User: The target is a bacterial dUTP diphosphatase.

Target sequence: MIKIYKSSSNSNYRIAYGESQGIDLASIENVLIEPLTRKSIRTGIYIALPKGTFGFIKERSSLALKKGLFTMAGIIDNSYRGEIIVVLYNSNKDKYVEIKEGEFIAQLLIVNVIEPNNIIEVDSLEELGKTIRGERGFGSSG

Starting binder: DKREELLRIALRMDDAFDDFAISMIRELSRAGLSGSTIAEIVNRVAYEYFEFKERYLKFVNEQ

Backbone model:
Amino acid sequence: MIKIYKSSSNSNYRIAYGESQGIDLASIENVLIEPLTRKSIRTGIYIALPKGTFGFIKERSSLALKKGLFTMAGIIDNSYRGEIIVVLYNSNKDKYVEIKEGEFIAQLLIVNVIEPNNIIEVDSLEELGKTIRGERGFGSSG
Amino acid sequence: DKREELLRIALRMDDAFDDFAISMIRELSRAGLSGSTIAEIVNRVAYEYFEFKERYLKFVNEQ
């Protein structure tokens, strides 16, 4: 389960469909990035990742190829509760690059790194079929 | 063009670094380190990679 908090009405994210657990992240700032400099850009997004997962902050290839902006942000672990900050490097020698509020500037990829250490062979199909119940479902009285 | 080709190489280097980072995370997890400690270690390595990547991108501008 992934929990997301948006700190501003201008914070925005979007699920990358079909292939990955990727989450596109938008800037909440208008930012002008000078040639050959790095700039930290706020997203206003806070996330709680599932146990055993890490988040990789990756650039969007279109920003790299069309605007020359490369991501230099690292990873977050499942205990990280700070704002997701995207660092972009402007690789252009003599061209300023503008990022507008609401522009998607990075993708967060969620990577599962839990190794299967506990494999239990069960003796019946019924043992596989146990339902997951919330505490309020069956055991709320007891 | 040649510049675009060199920038695409930078994107592939990022993919290779991510694979290396995943391997580090798995090894450090087996060693019993917490997720936050693992992230700290991996991000120190990522910082050095980003310093190298910046130098590479400056080299691209010289071509």

All structures and outcomes here are computed by structure prediction rather than measured.

The first mutant combines p.Asp18Glu and p.Glu54Met. In the binder's first helix, Asp18 rests on target Phe56 and forms a salt bridge with Lys58. In its second, Glu54 pairs with target Arg38 and touches Tyr89. What happens?

Expert: The pair is computed to be favorable and becomes the best design so far. Glu18 keeps its predecessor's contacts and also lies along Lys58. Met54 gives up the salt bridge but fits against Arg38 and Tyr89. Nearby, binder Phe17 gains target Phe56 and Ala73, while binder Ile22 and Ile25 leave Phe56. Better packing may explain the gain, though neither swap can be credited alone.

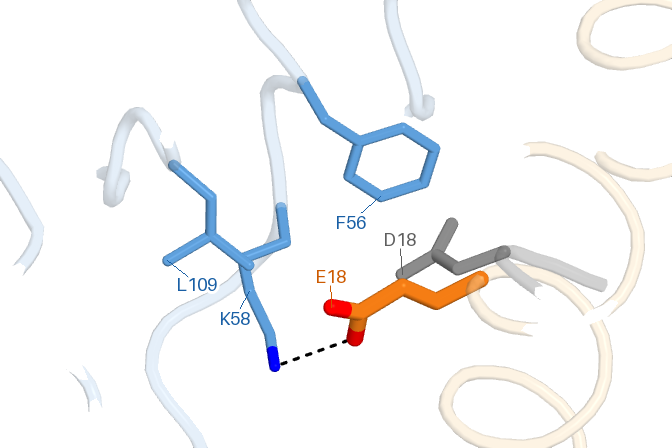
The p.Asp18Glu swap near target Phe56, Lys58 and Leu109, with the old side chain gray, the new one orange and target residues blue. In every panel, a dashed line is a polar contact in that particular model; the text follows the consensus of the predictions, so the two can differ.

User: Building on that, what about p.Ile25Met? Ile25, in the first helix, sits against target Phe54 and Ile75.

Expert: The predicted effect is neutral, so Ile25 stays. Methionine reaches the same partners, although binder Ala21 loses target Phe56. This hydrophobic patch seems to accept either a branched or a flexible chain.

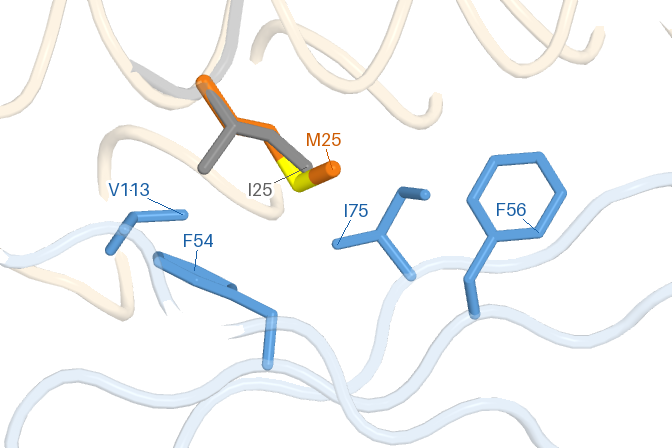
The p.Ile25Met swap beside target Phe54, Phe56, Ile75 and Val113.

User: Next come p.Arg3Gln and p.Phe50Ile. Arg3 hydrogen-bonds to target Asn92, and Phe50, in the second helix, nestles among target Thr71, Met72, Val87 and Tyr89.

Expert: This mutant is computed to be strongly unfavorable and is dropped. The binder cannot be placed reliably, so there are no new contacts to read. A smaller, branched isoleucine may fill the ring's site poorly, but this pair alone cannot separate that from the change at Arg3.

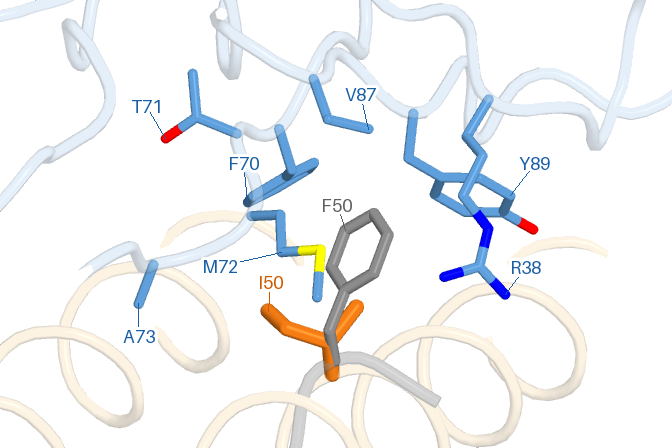
The p.Phe50Ile swap amid target residues including Thr71, Met72, Val87 and Tyr89.

User: And if p.Arg3Gln comes with p.Leu7Phe instead? Leu7, one helical turn along, leans on target Phe70.

Expert: The predicted effect is negligible, and neither swap is kept. Gln3 finds no lasting partner, while Phe7 still meets Phe70. The bond to Asn92 therefore looks dispensable, which points to p.Phe50Ile as the likelier problem in the previous mutant.

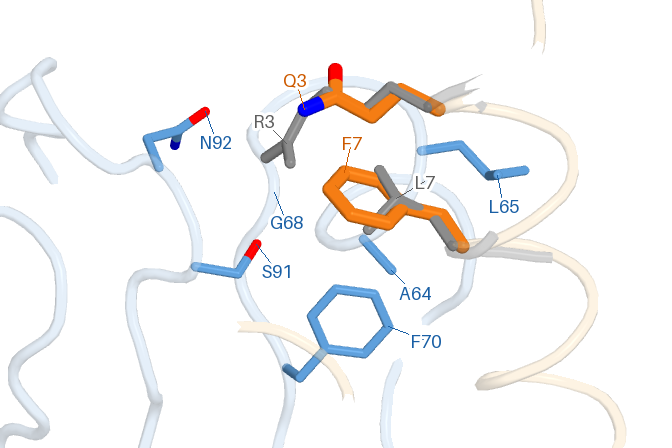
The p.Leu7Phe and p.Arg3Gln swaps, with target residues including Leu65, Phe70 and Asn92.

User: What does p.Asp15Glu do? In the best design so far, Asp15 only grazes target Lys58.

Expert: It is computed to be neutral, and Asp15 remains. The longer acid makes no persistent contact with the target. Binder Glu18 already pairs with Lys58, perhaps leaving little for another acid to add.

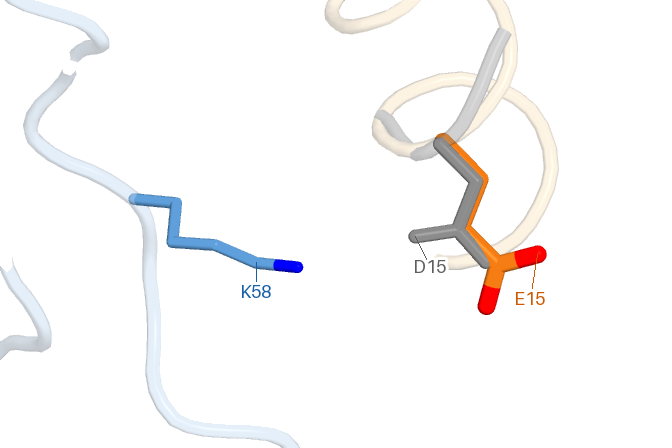
The p.Asp15Glu swap and target Lys58.

User: Consider p.Arg8Ser with p.Phe17Trp, both in the first helix. Arg8 lies against target Leu65, and Phe17 against target Phe56 and Ala73.

Expert: The predicted effect is negative, so both are discarded. Ser8 scarcely reaches Leu65, and Trp17 loses Phe56 and only brushes Ala73. In the binder's other helix, Asn43 and Ala46 lose packing against target Ile75 and Ala73. Serine may be too short, or tryptophan too bulky to let the helices settle, or both.

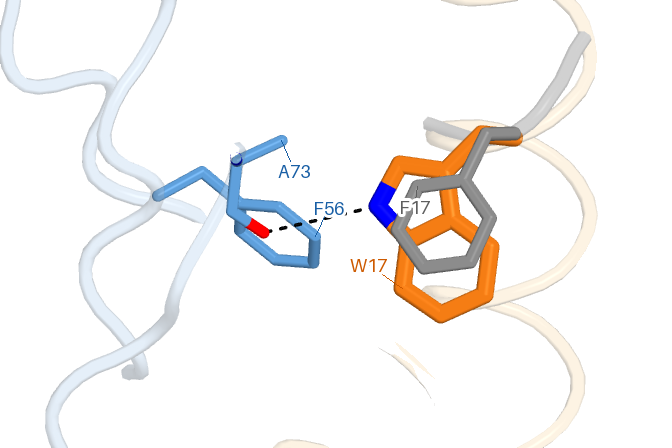
The p.Phe17Trp swap near target Phe56 and Ala73.

User: How about p.Leu7Trp and p.Val42Phe? Leu7 touches target Phe70, and Val42, in the second helix, touches target Ile75.

Expert: Together they are computed to be unfavorable and are not retained. Both keep their partners, and Trp7 adds target Gly68. However, binder Arg3 loses its bond to target Asn92, and binder Ala39 loses Ile75. The larger rings may nudge their neighbors away, though it is unclear which is responsible.

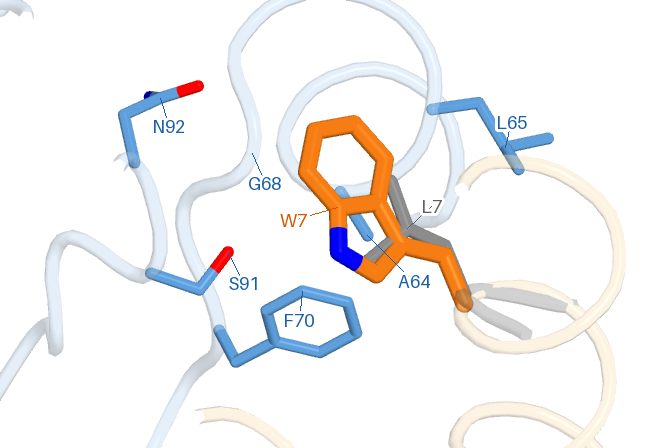
The p.Leu7Trp swap, with target residues including Leu65, Gly68, Phe70 and Asn92.

User: Another mutant has p.Leu11Phe and p.Leu57Phe. Leu11, in the first helix, contacts target Glu59, Ser61, Ala64, Leu65 and Phe70. Leu57, in the second, contacts target Phe70, Tyr89 and Ser91.

Expert: The predicted effect is about nil, so the leucines stay. Phe11 keeps its partners except Phe70, and Phe57 keeps them all. Elsewhere, small gains and losses appear to balance. These sites seem to accommodate larger hydrophobic residues without rewarding them.

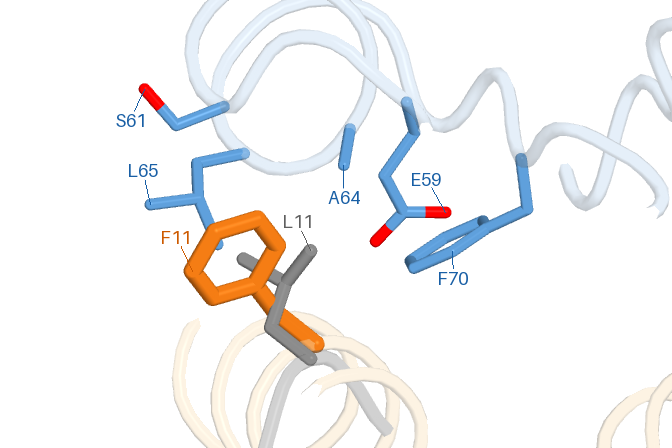
The p.Leu11Phe swap among target Glu59, Ser61, Ala64, Leu65 and Phe70.

User: What about p.Phe50Tyr with p.Glu51Gln? Phe50 occupies the site by target Met72 and Val87, and Glu51 forms a salt bridge with target Arg38.

Expert: Here the predicted effect is strongly negative, and the mutant is set aside. No dependable binding arrangement emerges. Tyrosine could push a hydroxyl into a snug, largely nonpolar site, while glutamine removes the charge that complements Arg38. Either might account for the result.

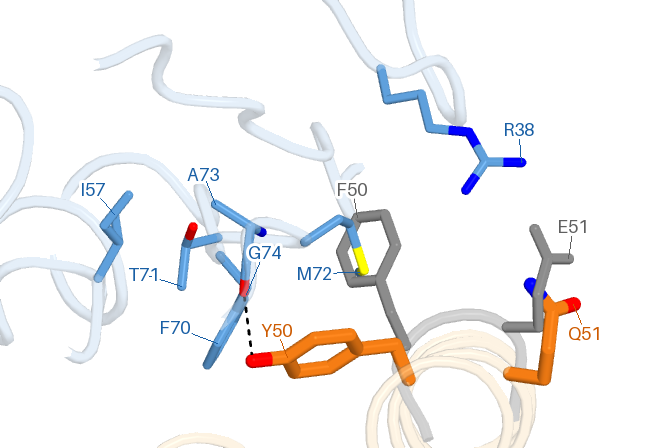
The p.Phe50Tyr and p.Glu51Gln swaps, with target residues including Arg38, Thr71 and Met72.

User: Take p.Asn43Val alone. Asn43, in the second helix, touches target Ile75 and hydrogen-bonds to its backbone.

Expert: That swap is computed to be unfavorable, so Asn43 is retained. Valine still touches Ile75, but its side chain cannot hydrogen-bond. The exposed backbone of this target strand probably needs a polar partner, and valine is also less suited to a helix than many residues.

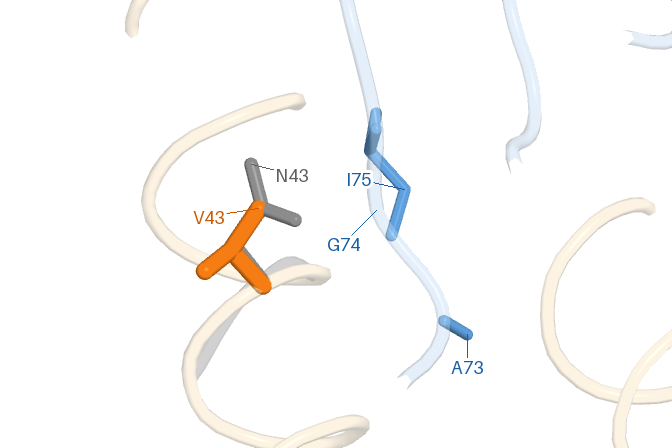
The p.Asn43Val swap beside target Ala73, Gly74 and Ile75.

User: And p.Phe50Trp alone, replacing the ring that touches target Thr71, Met72, Val87 and Tyr89?

Expert: Its predicted effect is negative, and Phe50 stays. Tryptophan keeps Met72 and Tyr89 and reaches target Arg38, but loses Thr71 and Val87. Binder Ala39 and Ala46 also lose target Ile75 and Ala73. The larger ring apparently cannot seat as well. Together with the isoleucine and tyrosine mutants, this suggests a site closely matched to phenylalanine.

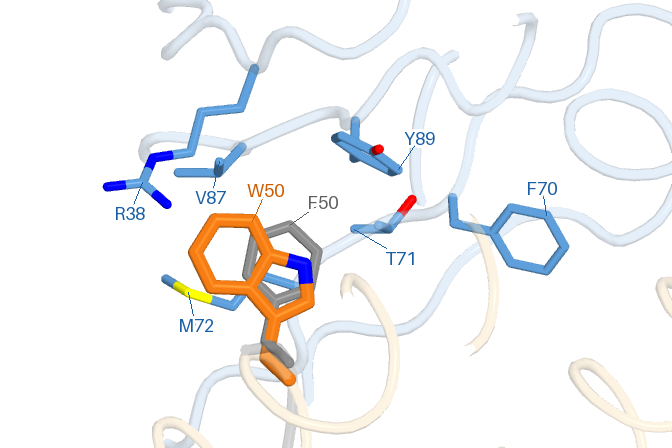
The p.Phe50Trp swap, with target residues including Arg38, Met72, Val87 and Tyr89.

User: What happens with p.Asp14Ser and p.Ser29Tyr? Asp14, in the first helix, lies against the like-charged target Glu59. Ser29, near that helix's end, just skims target Val113 and Glu115.

Expert: This pair is computed to be favorable, giving a new best design so far. Ser14 hydrogen-bonds to Glu59, plausibly turning repulsion into attraction, and Tyr29 lays its ring against Val113. Binder Ser36 gains a backbone hydrogen bond to target Asp77, although binder Lys53 loses its bond to the backbone of target Thr71. The share due to each swap is unknown.

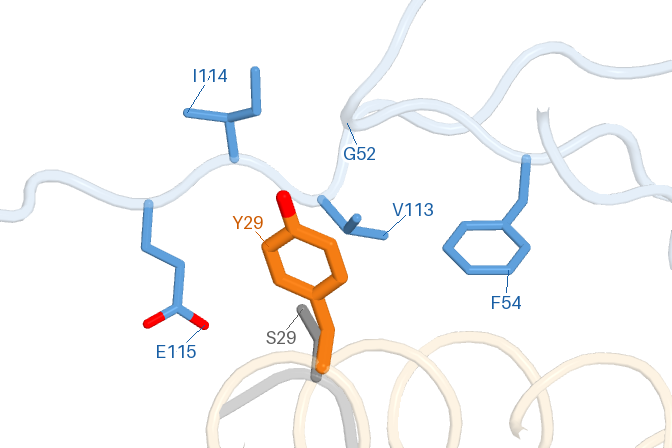
The p.Ser29Tyr swap, with target residues including Phe54, Val113 and Glu115.

User: On that background, what about p.Tyr49His? Tyr49, in the second helix, has no consistent contact with the target.

Expert: The predicted effect is positive, and the swap joins the best design so far. His49 has no consistent target contact either, so direct contacts do not explain the gain. Binder Lys53 recovers its bond to target Thr71, and binder Leu11 regains target Glu59, hinting at an indirect shift in how the helices sit.

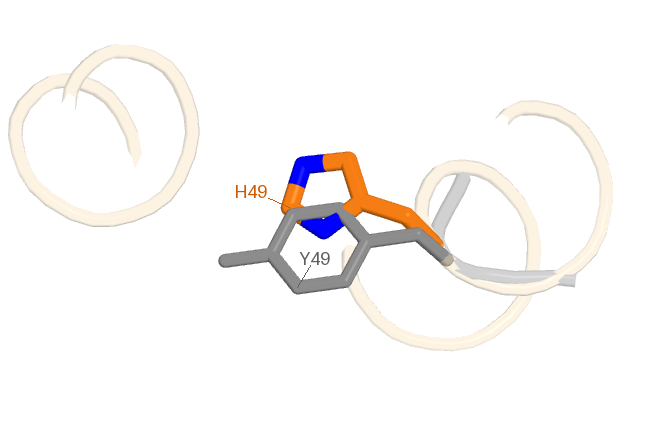
The p.Tyr49His swap, with no target residue close enough to be drawn.

User: Now take p.Gly35Glu and p.Ser36Trp, at the start of the second helix. Gly35 lightly touches target Phe54 and Asp77, and Ser36 makes the backbone hydrogen bond to Asp77.

Expert: They are computed to be highly unfavorable and are left out. Glu35 presses against Phe54, while Trp36 loses the hydrogen bond and only skims Asp77 and target Ser79. Binder Arg26 and Arg30 lose their hold on target Val113 and Glu115. This corner probably suits small residues, and an added acid near Asp77 may also be unwelcome.

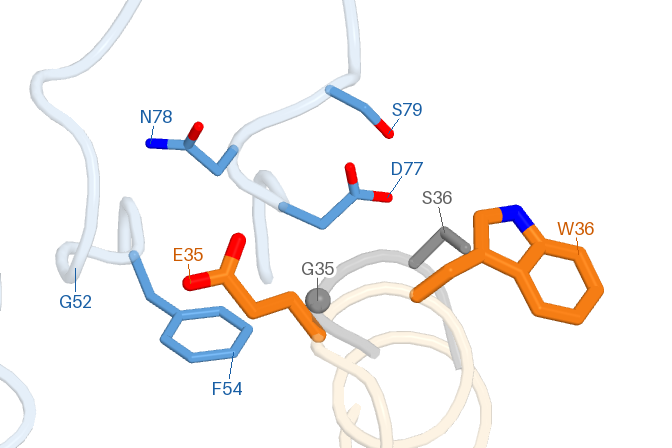
The p.Gly35Glu and p.Ser36Trp swaps, with target residues including Phe54, Asp77 and Ser79.

User: How do p.Ala10His and p.Lys53Ser fare? Both old residues touch target Phe70, from different helices. Lys53 also forms a salt bridge with target Glu59 and bonds to the Thr71 backbone.

Expert: The predicted effect is sharply negative, so neither is adopted. His10 still touches Phe70, but Ser53 makes no stable target contact. Losing lysine's charge and reach is a plausible cause, although crowding by histidine cannot be excluded.

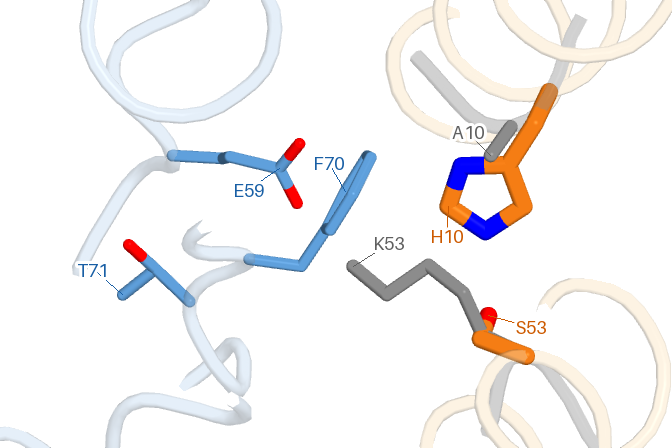
The p.Lys53Ser and p.Ala10His swaps near target Glu59, Phe70 and Thr71.

User: What about p.Glu18Asp with p.Leu57Asn? Glu18 lies against target Phe56 and Lys58, pairing with the latter's charge. Leu57 rests on target Phe70, Tyr89 and Ser91.

Expert: The mutant is computed to be very unfavorable and is not carried forward. Asp18 keeps Phe56 and the salt bridge but no longer lies along Lys58. Asn57 hydrogen-bonds to Tyr89 and the Ser91 backbone, yet loses Phe70, as does binder Leu11. Since phenylalanine is tolerated at 57, hydrophobic cover may matter more there than hydrogen bonds. The shorter Asp18 could also contribute.

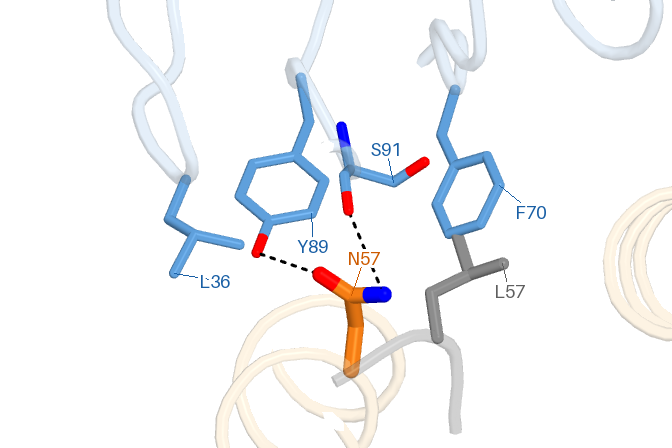
The p.Leu57Asn swap among target Leu36, Phe70, Tyr89 and Ser91.

User: And p.Glu18Met with p.Ile25Leu? Glu18 has that salt bridge to target Lys58, and Ile25 touches target Phe54 and Ile75.

Expert: The predicted effect is negative, and both are passed over. Met18 fits against target Phe56 and Lys58 but cannot form a salt bridge, and binder Phe17 loses Phe56. Leu25 keeps its partners and adds target Val113. Because position 25 tolerates methionine, the missing charge at 18 is the likelier cause, though it is not tested alone.

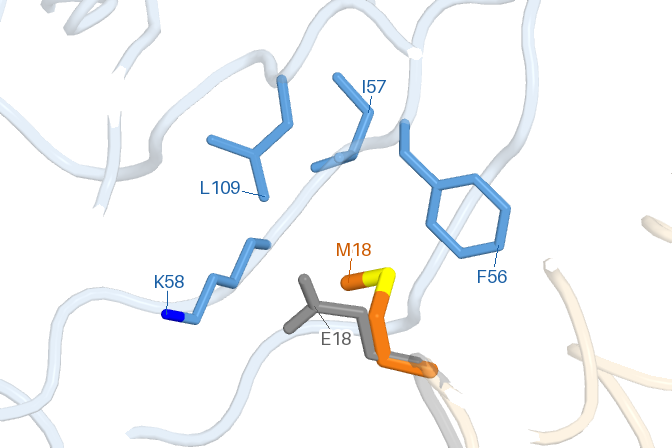
The p.Glu18Met swap beside target Phe56, Ile57, Lys58 and Leu109.

User: What does p.Tyr47Glu do? Tyr47, in the second helix, makes only glancing contact with target Arg38 and Met72.

Expert: It is computed to be neutral, so Tyr47 stays. Glu47 just brushes Met72 and forms no salt bridge with Arg38. This position seems peripheral to the interface.

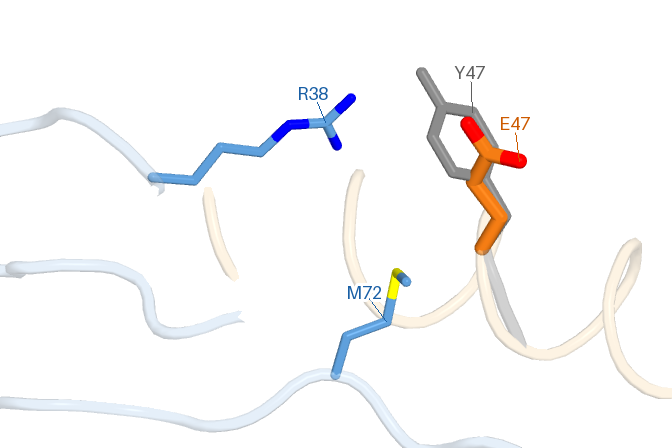
The p.Tyr47Glu swap near target Arg38 and Met72.

User: Which design is best overall?

Expert: It carries p.Asp14Ser, p.Asp18Glu, p.Ser29Tyr, p.Tyr49His and p.Glu54Met. Relative to the start, the predicted effect is strongly positive, and the interface is modelled with confidence.

Final binder: DKREELLRIALRMSDAFEDFAISMIRELYRAGLSGSTIAEIVNRVAYEHFEFKMRYLKFVNEQ

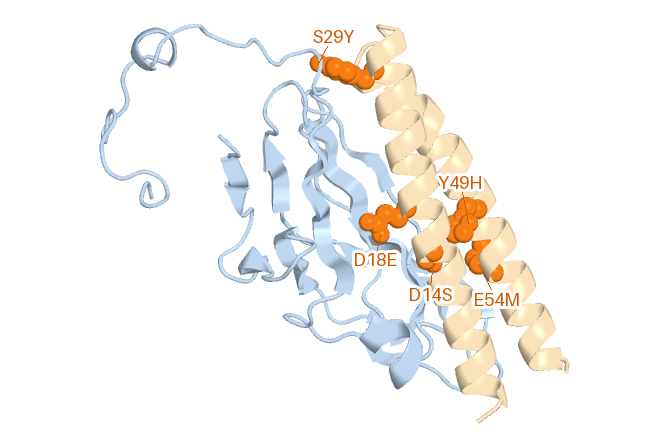
The final complex, with the target pale blue, the binder pale orange and side chains that differ from the start as orange spheres.

User: So what does this target want from a binder?

Expert: The predictions favor two helices that cover its hydrophobic patches and complement the surrounding charges. Binder position 50 prefers phenylalanine, beside target Met72, Val87 and Tyr89. Binder positions 7, 11 and 57 suit leucine or phenylalanine around target Phe70 and Leu65, and position 25 suits isoleucine or methionine against target Phe54 and Ile75. The favored design also sets Phe17 against target Phe56, Tyr29 against target Val113 and Met54 against target Tyr89.

Among polar contacts, the predictions favor binder Asn43 for the backbone of target Ile75. With less certainty, because these swaps come in pairs, they favor binder Glu18 for target Lys58, binder Glu51 for target Arg38, and binder Lys53 and Ser14 for target Glu59. Histidine is preferred to tyrosine at binder position 49, for unclear reasons.

The predictions argue against replacing Phe50 or removing Asn43's hydrogen bond. More tentatively, they discourage an acid facing target Glu59, a polar residue at binder position 57, and added bulk at binder positions 17, 35, 36 and 42.